The site on XisI, a protein from Saprospirales, posed a problem of mixed chemistry. Acidic and amide side chains sat beside aromatic and aliphatic ones, so a binder had to cover greasy surface while satisfying the polar groups next to it. The starting design was a 75-residue minibinder.

Target sequence (possibly a single domain): MGKMSHHKIKTYEQAILDVLEAEKIIRPDSDVEDIVLADKEKRYYQLIRMGWETPSLFLHKIIFHFHIATDGKIWLLENNTDIPITEELLKKGIPQTDIVLGFHPTQYRQYTGYAVA

Starting binder: MEVKGLPPRDRERLRRIIRRARMFEKRELIFKMANLANDPSQSPESREKIARDLREYIKMFLDYAERQRERERRQ

A model of the two together, with the target as the first chain:
């Protein structure tokens, strides 16, 4: 892994964390909380929504899930919203060729406009 | 949205499910492939290939959505 690849990964990591933090929903009077979790060594990043929505309904779900592969590409592995989350990465200067919609089977990725792998 | 060759039952299931907000990229891919399959700038051969790929993807999407509904009901 070269010096440029490591620097790129750290830049992409910060972009992902900034996007996840910006998408948190703050609920002052609710048990439901949005939490950003990160494993920087393995390069996995999540926004989790968890807590009691009502006295009888406990929420526990992954809202967004990103991974940075060793080649530096960003894999989106979960988007449990109607938000076009990868466009926020494009706004930060990350090219479409560095983003993979990883929850699509490989044969359909050619139609997304993002990288296949 | 028109999907050539999709059985009427699957077309009705798709209409009900595609409105779910929690499937953005999956919904987006369906719309992108449908637009390409109906794009007059595509060759007839390309449109047919994209239409076949789209029908296959829609079947997987509908199966996925059904399994998600069953999982939610068990809670």
């Amino acid at each position: 892994m070269g010096k440029m690849s490591h620097h790129k990964i750290k830049t992409y990591e910060q972009a992902i964390l900034d996007v996840l933090e910006a998408e948190k929903i703050i609920r002052p009077d609710s048990d439901v909380e949005d939490i950003v979790l990160a494993d920087k060594e393995k390069r996995y990043y999540q926004l989790i929504r968890m807590g009691w929505e009502t006295p009888s309904l406990f929420l526990h779900k992954i809202i967004f899930h990103f991974h940075i592969a060793t080649d530096g590409k960003i894999w989106l592995l979960e988007n449990n919203t109607d938000i076009p989350i990868t466009e926020e990465l494009l706004k930060k200067g990350i090219p479409q060729t560095d983003i993979v919609l990883g929850f699509h089977p490989t044969q359909y990725r050619q139609y997304t406009g993002y990288a296949v792998a | 949205m028109e999907v050539k060759g999709l059985p009427p039952r699957d077309r009705e299931r798709l209409r009900r499910i595609i409105r779910r907000a929690r499937m953005f990229e999956k919904r987006e891919l369906i719309f992108k492939m449908a637009n390409l399959a109906n794009d007059p700038s595509q060759s007839p051969e390309s449109r047919e290939k994209i239409a076949r790929d789209l029908r296959e993807y829609i079947k997987m999407f509908l199966d996925y959505a059904e399994r998600q509904r069953e999982r939610e009901r068990r809670q």

All structures were predictions, and each effect on binding was computed from the modelled interface rather than measured. Swaps were always made in the binder, and each round was compared with the parent, the best design up to that point.

## Round 1

The first swaps were A21→D and Y57→F. Loop residue A21 lay against target D82, sharing a backbone hydrogen bond. Y57, in helix 3, hydrogen-bonded to target H104 and rested on target Y108.

The modelled interaction got weaker, and the parent stayed. D21 only grazed target D82, while F57 touched both target rings without the hydrogen bond. Placing one acid beside another may have cost something, though the swaps were not separated.

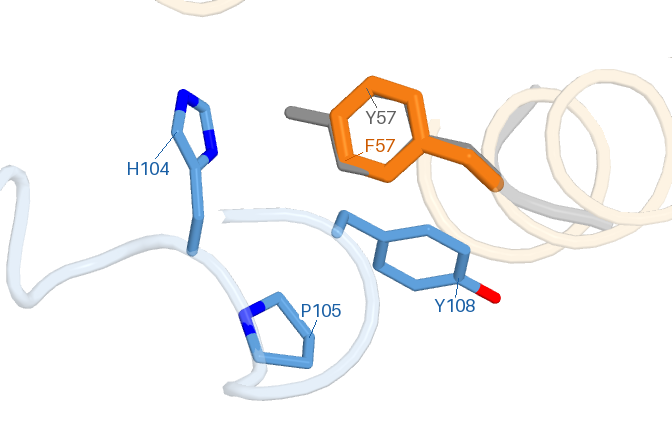
Y57→F beside target H104, P105 and Y108, with the old side chain gray, the new one orange and target residues blue. In every panel, a dashed line is a polar contact in that particular model; the description keeps to bonds found in a majority of the models.

## Round 2

E25→A, L36→V and K49→S came together. E25, in helix 2, hydrogen-bonded to target N79 and lay against target L76, L101 and F103. L36 brushed target Y111, to which K49 made a hydrogen bond.

The set was computed to be unfavorable. A25 kept only packing with target N79 and F103, and V36 and S49 had no steady partner. Binder R27 also lost its salt bridge to target D82. Lost polar contacts probably outweighed the gains, which included a bridge from binder K26 to target E78.

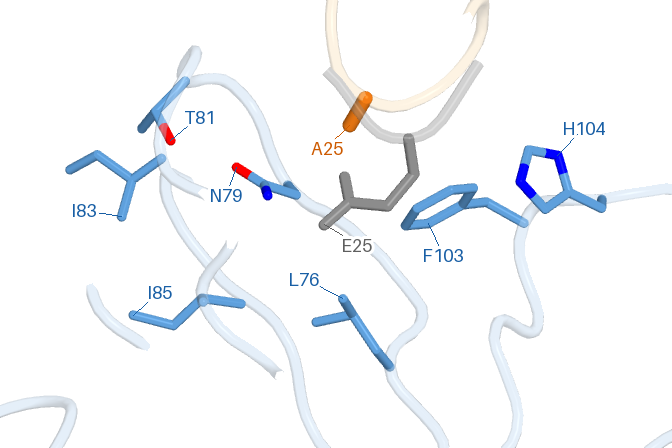
E25→A among target L76, N79 and F103.

## Round 3

Next came R27→I, M33→N and K49→E. In helix 2, R27 paired with target D82 and M33 leaned on target Y111, the hydrogen-bond partner of binder K49.

The modelled interaction became much weaker, with no reliable placement of the binder. Removing a salt bridge, making a greasy contact polar and reversing a charge could each have contributed.

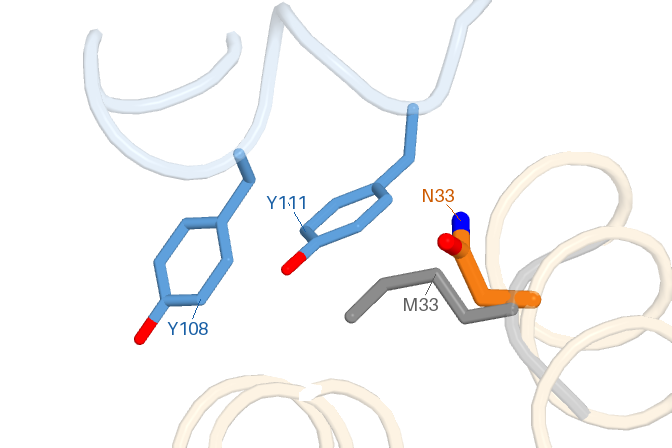
M33→N near target Y108 and Y111, with the variant laid onto the parent's pose.

## Round 4

D10→L changed a helix 1 residue with no steady target contact. E25→D shortened the acid that reached target N79, L76, L101 and F103.

This pair strengthened the modelled interaction and became the parent. D25 kept the hydrogen bond to target N79 and contact with F103, leaving the leucines behind, and binder R22 gained contact with target T81. A shorter acid may have held that bond with less flexibility to lose. L10 remained off the interface, though an indirect effect was possible.

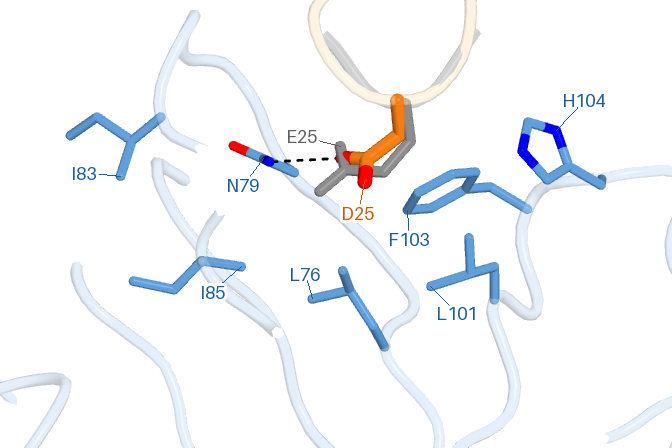
E25→D beside target L76, N79, L101 and F103.

## Round 5

R22→V, L29→V and M33→A all shrank side chains. Loop residue R22 touched target N80 and T81, near the like charge of target K61. L29 lay on target H104 and Y111, and M33 on target Y108 and Y111.

The computed effect was strongly unfavorable, and the pose became uncertain. The smaller side chains at 29 and 33 may have left the target's rings poorly covered.

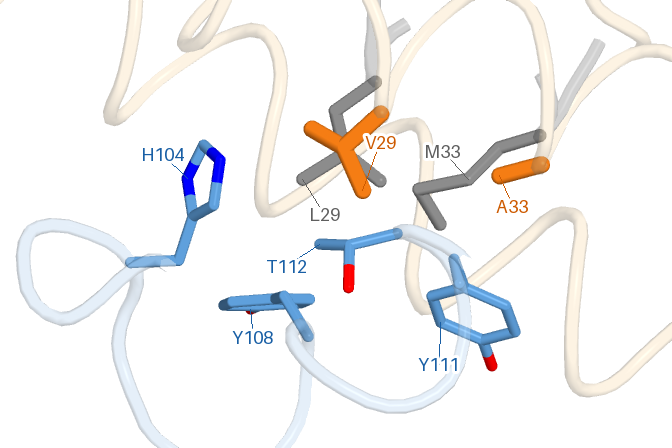
L29→V and M33→A facing target H104, Y108, Y111 and T112.

## Round 6

F24→H was paired with D25→N. F24, in helix 2, covered target D82, I83 and P84 and made a backbone hydrogen bond to target T81. D25 hydrogen-bonded to target N79 and touched F103.

A weaker modelled interaction left the parent in place. Both new residues kept the old contacts, so these explained little. Lost hydrophobicity at 24 or lost charge at 25 might have mattered, as might a new approach of binder E28 to the like-charged target E87.

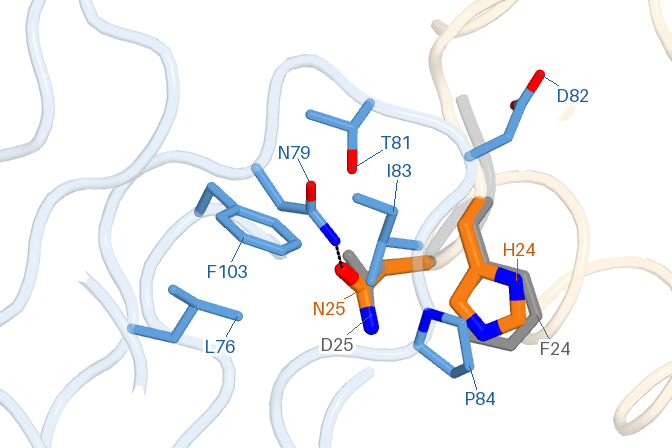
F24→H and D25→N near target N79, T81, D82, I83 and P84.

## Round 7

This round combined R20→L, R22→Y, D25→M and M33→F. R20, in helix 1, skimmed target D82, and R22 touched target N80 and T81. D25 bonded to target N79, while M33 lay on target Y108 and Y111.

The modelled interaction weakened sharply, leaving no dependable pose. Stripping several charges from around a polar target loop was a plausible cause, but no single swap could be blamed.

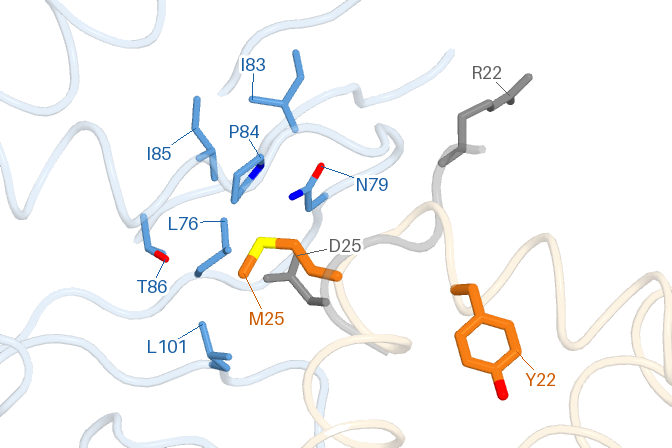
D25→M and R22→Y with target N79, I83, P84 and L101.

## Round 8

R27→Y replaced the salt-bridge partner of target D82. D53→R replaced a helix 3 residue that sat against target Y108 and Y111 and hydrogen-bonded to the latter.

Together they were computed to be highly unfavorable, and the binder's position was unresolved. Tyrosine could not supply the positive charge, and arginine was probably ill suited to a spot where a short acid had bonded to a tyrosine.

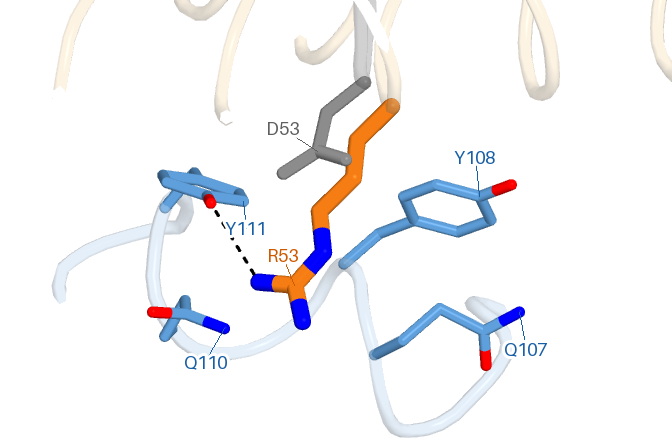
D53→R beside target Y108 and Y111.

## Round 9

The swaps were A21→Y and D25→I. By now A21 only grazed target D82, while D25 still bonded to target N79.

The parent was kept, as the modelled interaction got weaker. Y21 found no steady partner. I25 touched target N79 and F103 and made a backbone hydrogen bond to target T81, but the bond to N79 was gone. That loss may have contributed, along with binder F24 slipping off target I83.

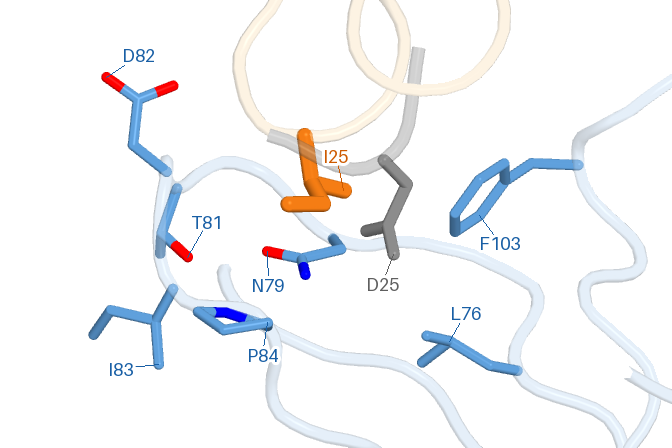
D25→I among target N79, T81, I83 and F103.

## Round 10

D25→H again changed the partner of target N79 and F103. Y64→M altered a helix 3 residue in faint contact with target E78.

The pair came out unfavorable in the computation. H25 kept the hydrogen bond and also reached target L76, P84, T86 and L101, while M64 had no steady contact. Broader contact had not improved the prediction, perhaps because a small acid suited position 25 better.

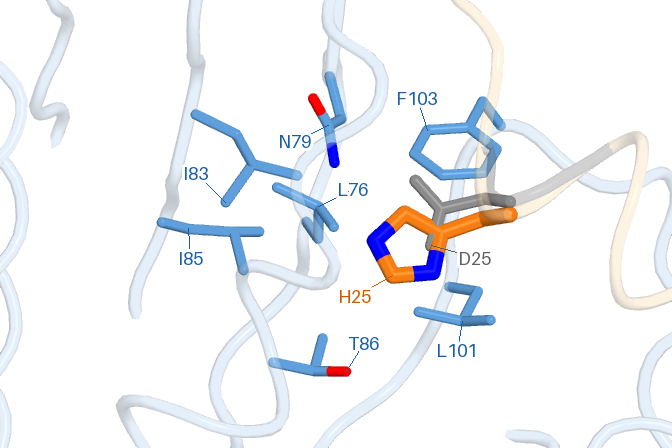
H25 from the D25→H swap, among target L76, N79, T86, L101 and F103.

## Round 11

K26→Y, R27→K and S46→E were made together. K26, in helix 2, brushed target F103 and H104, and R27 paired with target D82. S46, in helix 3, had no steady contact.

The modelled interaction got stronger, giving a new parent. Y26 settled against both target rings, K27 preserved the salt bridge, and E46 stayed off the interface. Binder R22 left the vicinity of target K61 and gained a backbone hydrogen bond to target T81. Aromatic packing and relief of repulsion were both plausible reasons.

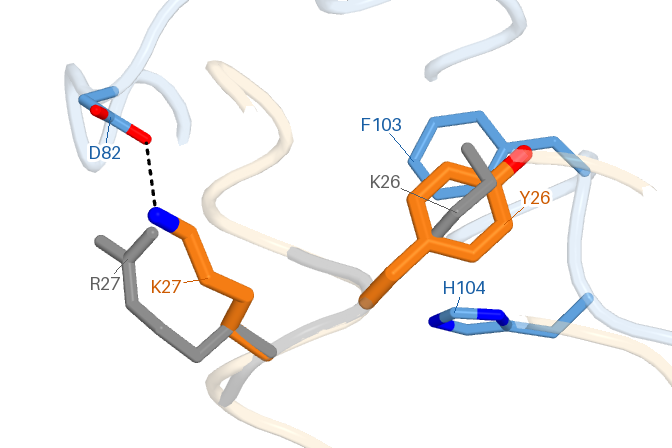
K26→Y and R27→K with target D82, F103 and H104.

## Round 12

I17→V and R20→Y changed helix 1 residues without steady contacts. Y57→F removed the hydroxyl that bonded to target H104, and M60→L changed a helix 3 residue lying on target P105 and Y108.

The combination was computed to be favorable and was carried forward. F57 lay on target H104 and Y108, L60 touched only Y108, and V17 and Y20 stayed clear. The contacts did not explain the gain. Since Y57→F also appeared in round 1, its hydroxyl seemed dispensable, and the accompanying changes may have decided both outcomes.

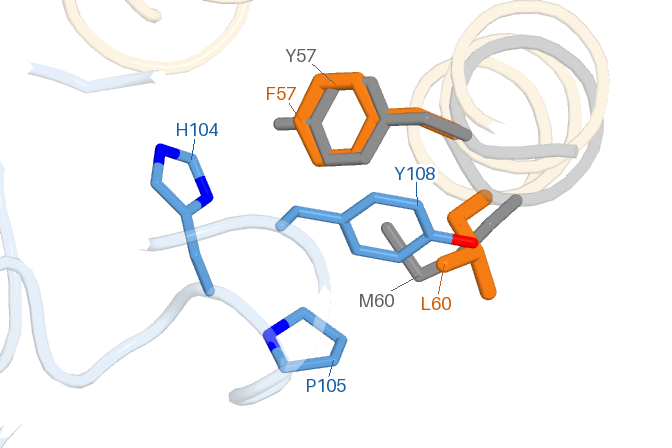
Y57→F and M60→L beside target H104, P105 and Y108.

## Round 13

M33→K and D53→L both changed neighbors of target Y111. M33 lay against its ring, and D53 hydrogen-bonded to it while touching target Y108.

A far weaker modelled interaction followed, without a trustworthy pose. The swaps put charge at a greasy contact and grease at a polar one, probably mismatching both aspects of that tyrosine.

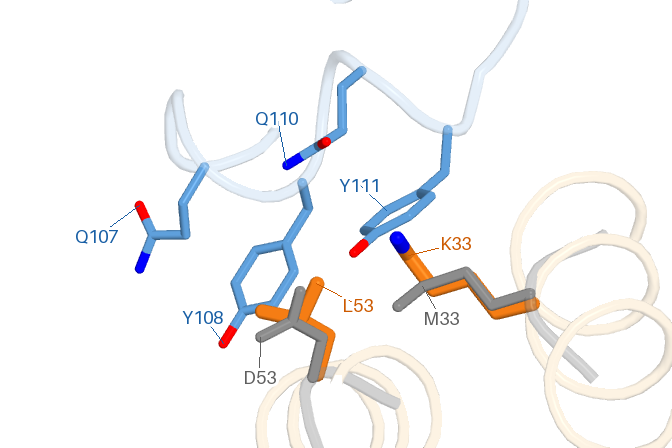
D53→L and M33→K near target Y108 and Y111, with the variant laid onto the parent's pose.

## Round 14

D25→A came with K49→G and I50→F. D25 bonded to target N79. In helix 3, K49 bonded to target Y111 and I50 packed against it.

These swaps were computed to be very unfavorable, and no convincing pose emerged. Hydrogen-bonding groups had been removed in separate parts of the interface. Glycine may also have loosened the helix, and phenylalanine may have crowded the tyrosine.

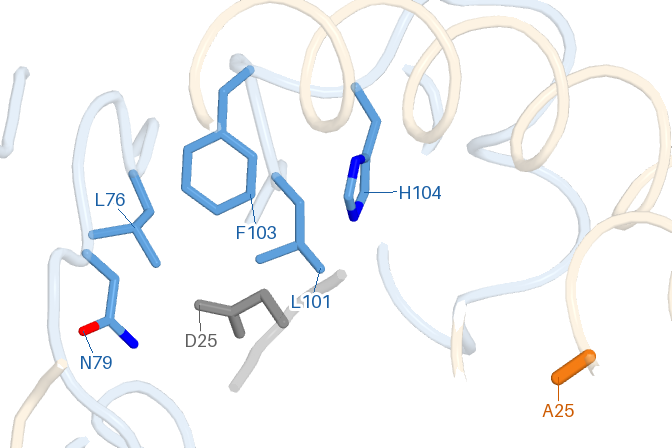
D25→A near target N79 and F103, with the variant laid onto the parent's pose.

## Round 15

The swaps were A21→E, Y26→M, K27→L and F57→Y. A21 grazed target D82, with which K27 formed a salt bridge. Y26 lay on target F103 and H104, and F57 on target H104 and Y108.

The modelled interaction got much weaker, and the binder shifted. E21 now lay along target T81 to P84, while binder R22 left that loop for target E78. M26 scarcely reached target H104, and L27 had no steady partner. Y57 regained its hydrogen bond, which apparently could not offset the lost salt bridge and ring packing.

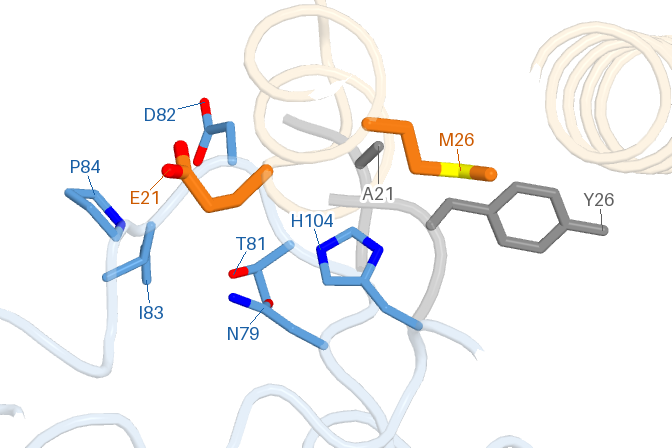
A21→E and Y26→M near target T81, D82, I83, P84 and H104, with the old binder laid onto the new pose.

## Round 16

D25→A was combined with E56→L and Q75→Y. D25 bonded to target N79 and touched F103. E56, in helix 3, skimmed target Y108, and terminal Q75 brushed target L57 and F58.

The result was a much weaker modelled interaction and an uncertain pose. Losing D25 was the likeliest cause, since the other residues had been peripheral, although it was not isolated.

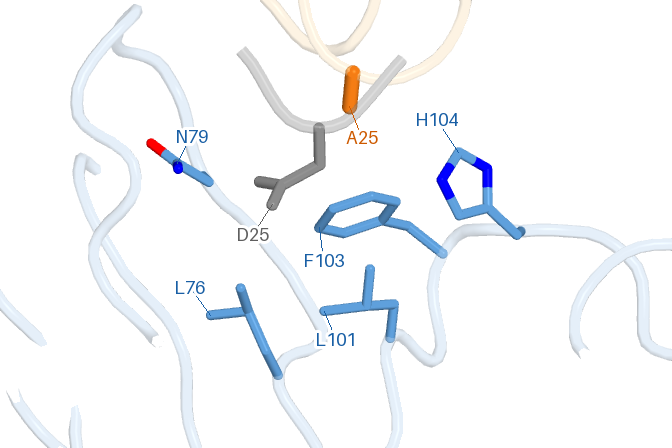
D25→A among target L76, N79, L101 and F103.

## The final design

The best design came from round 12 and carried D10→L, I17→V, R20→Y, E25→D, K26→Y, R27→K, S46→E, Y57→F and M60→L. Its modelled interaction was much stronger than the start's, with a confidently predicted interface.

Final binder: MEVKGLPPRLRERLRRVIRYARMFDYKELIFKMANLANDPSQSPEEREKIARDLREFIKLFLDYAERQRERERRQ

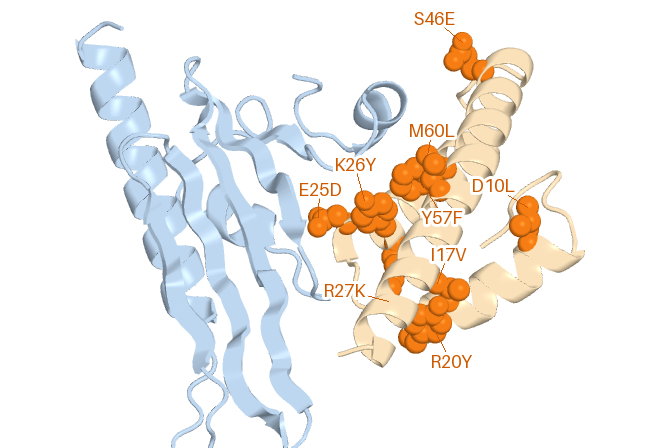
The whole final complex, with the target pale blue, the binder pale orange and side chains that differ from the start as orange spheres.

## What the predictions favored

Because every round combined swaps, these preferences were inferences. Along the target's N79 to P84 loop, the predictions favored backbone hydrogen bonds from binder residues 22 to 24, phenylalanine at 24 and a short acid at 25 facing target N79. They also favored positive charge near target D82, supplied by binder R22 and by lysine or arginine at 27.

Target F103, H104 and Y108 were best covered by rings at binder positions 26 and 57, with leucines at 29 and 60. Target Y111 appeared to need both greasy packing, from binder L29, M33 and I50, and hydrogen bonds, from binder K49 and D53. Binder K32 bonded to the backbone of target T112.

The predictions argued against designs with an acid or a large ring at binder position 21, an uncharged residue at 25 or 27, or replacements for the residues surrounding target Y111. They favored matching each polar group and covering the adjacent rings over simply adding contacts.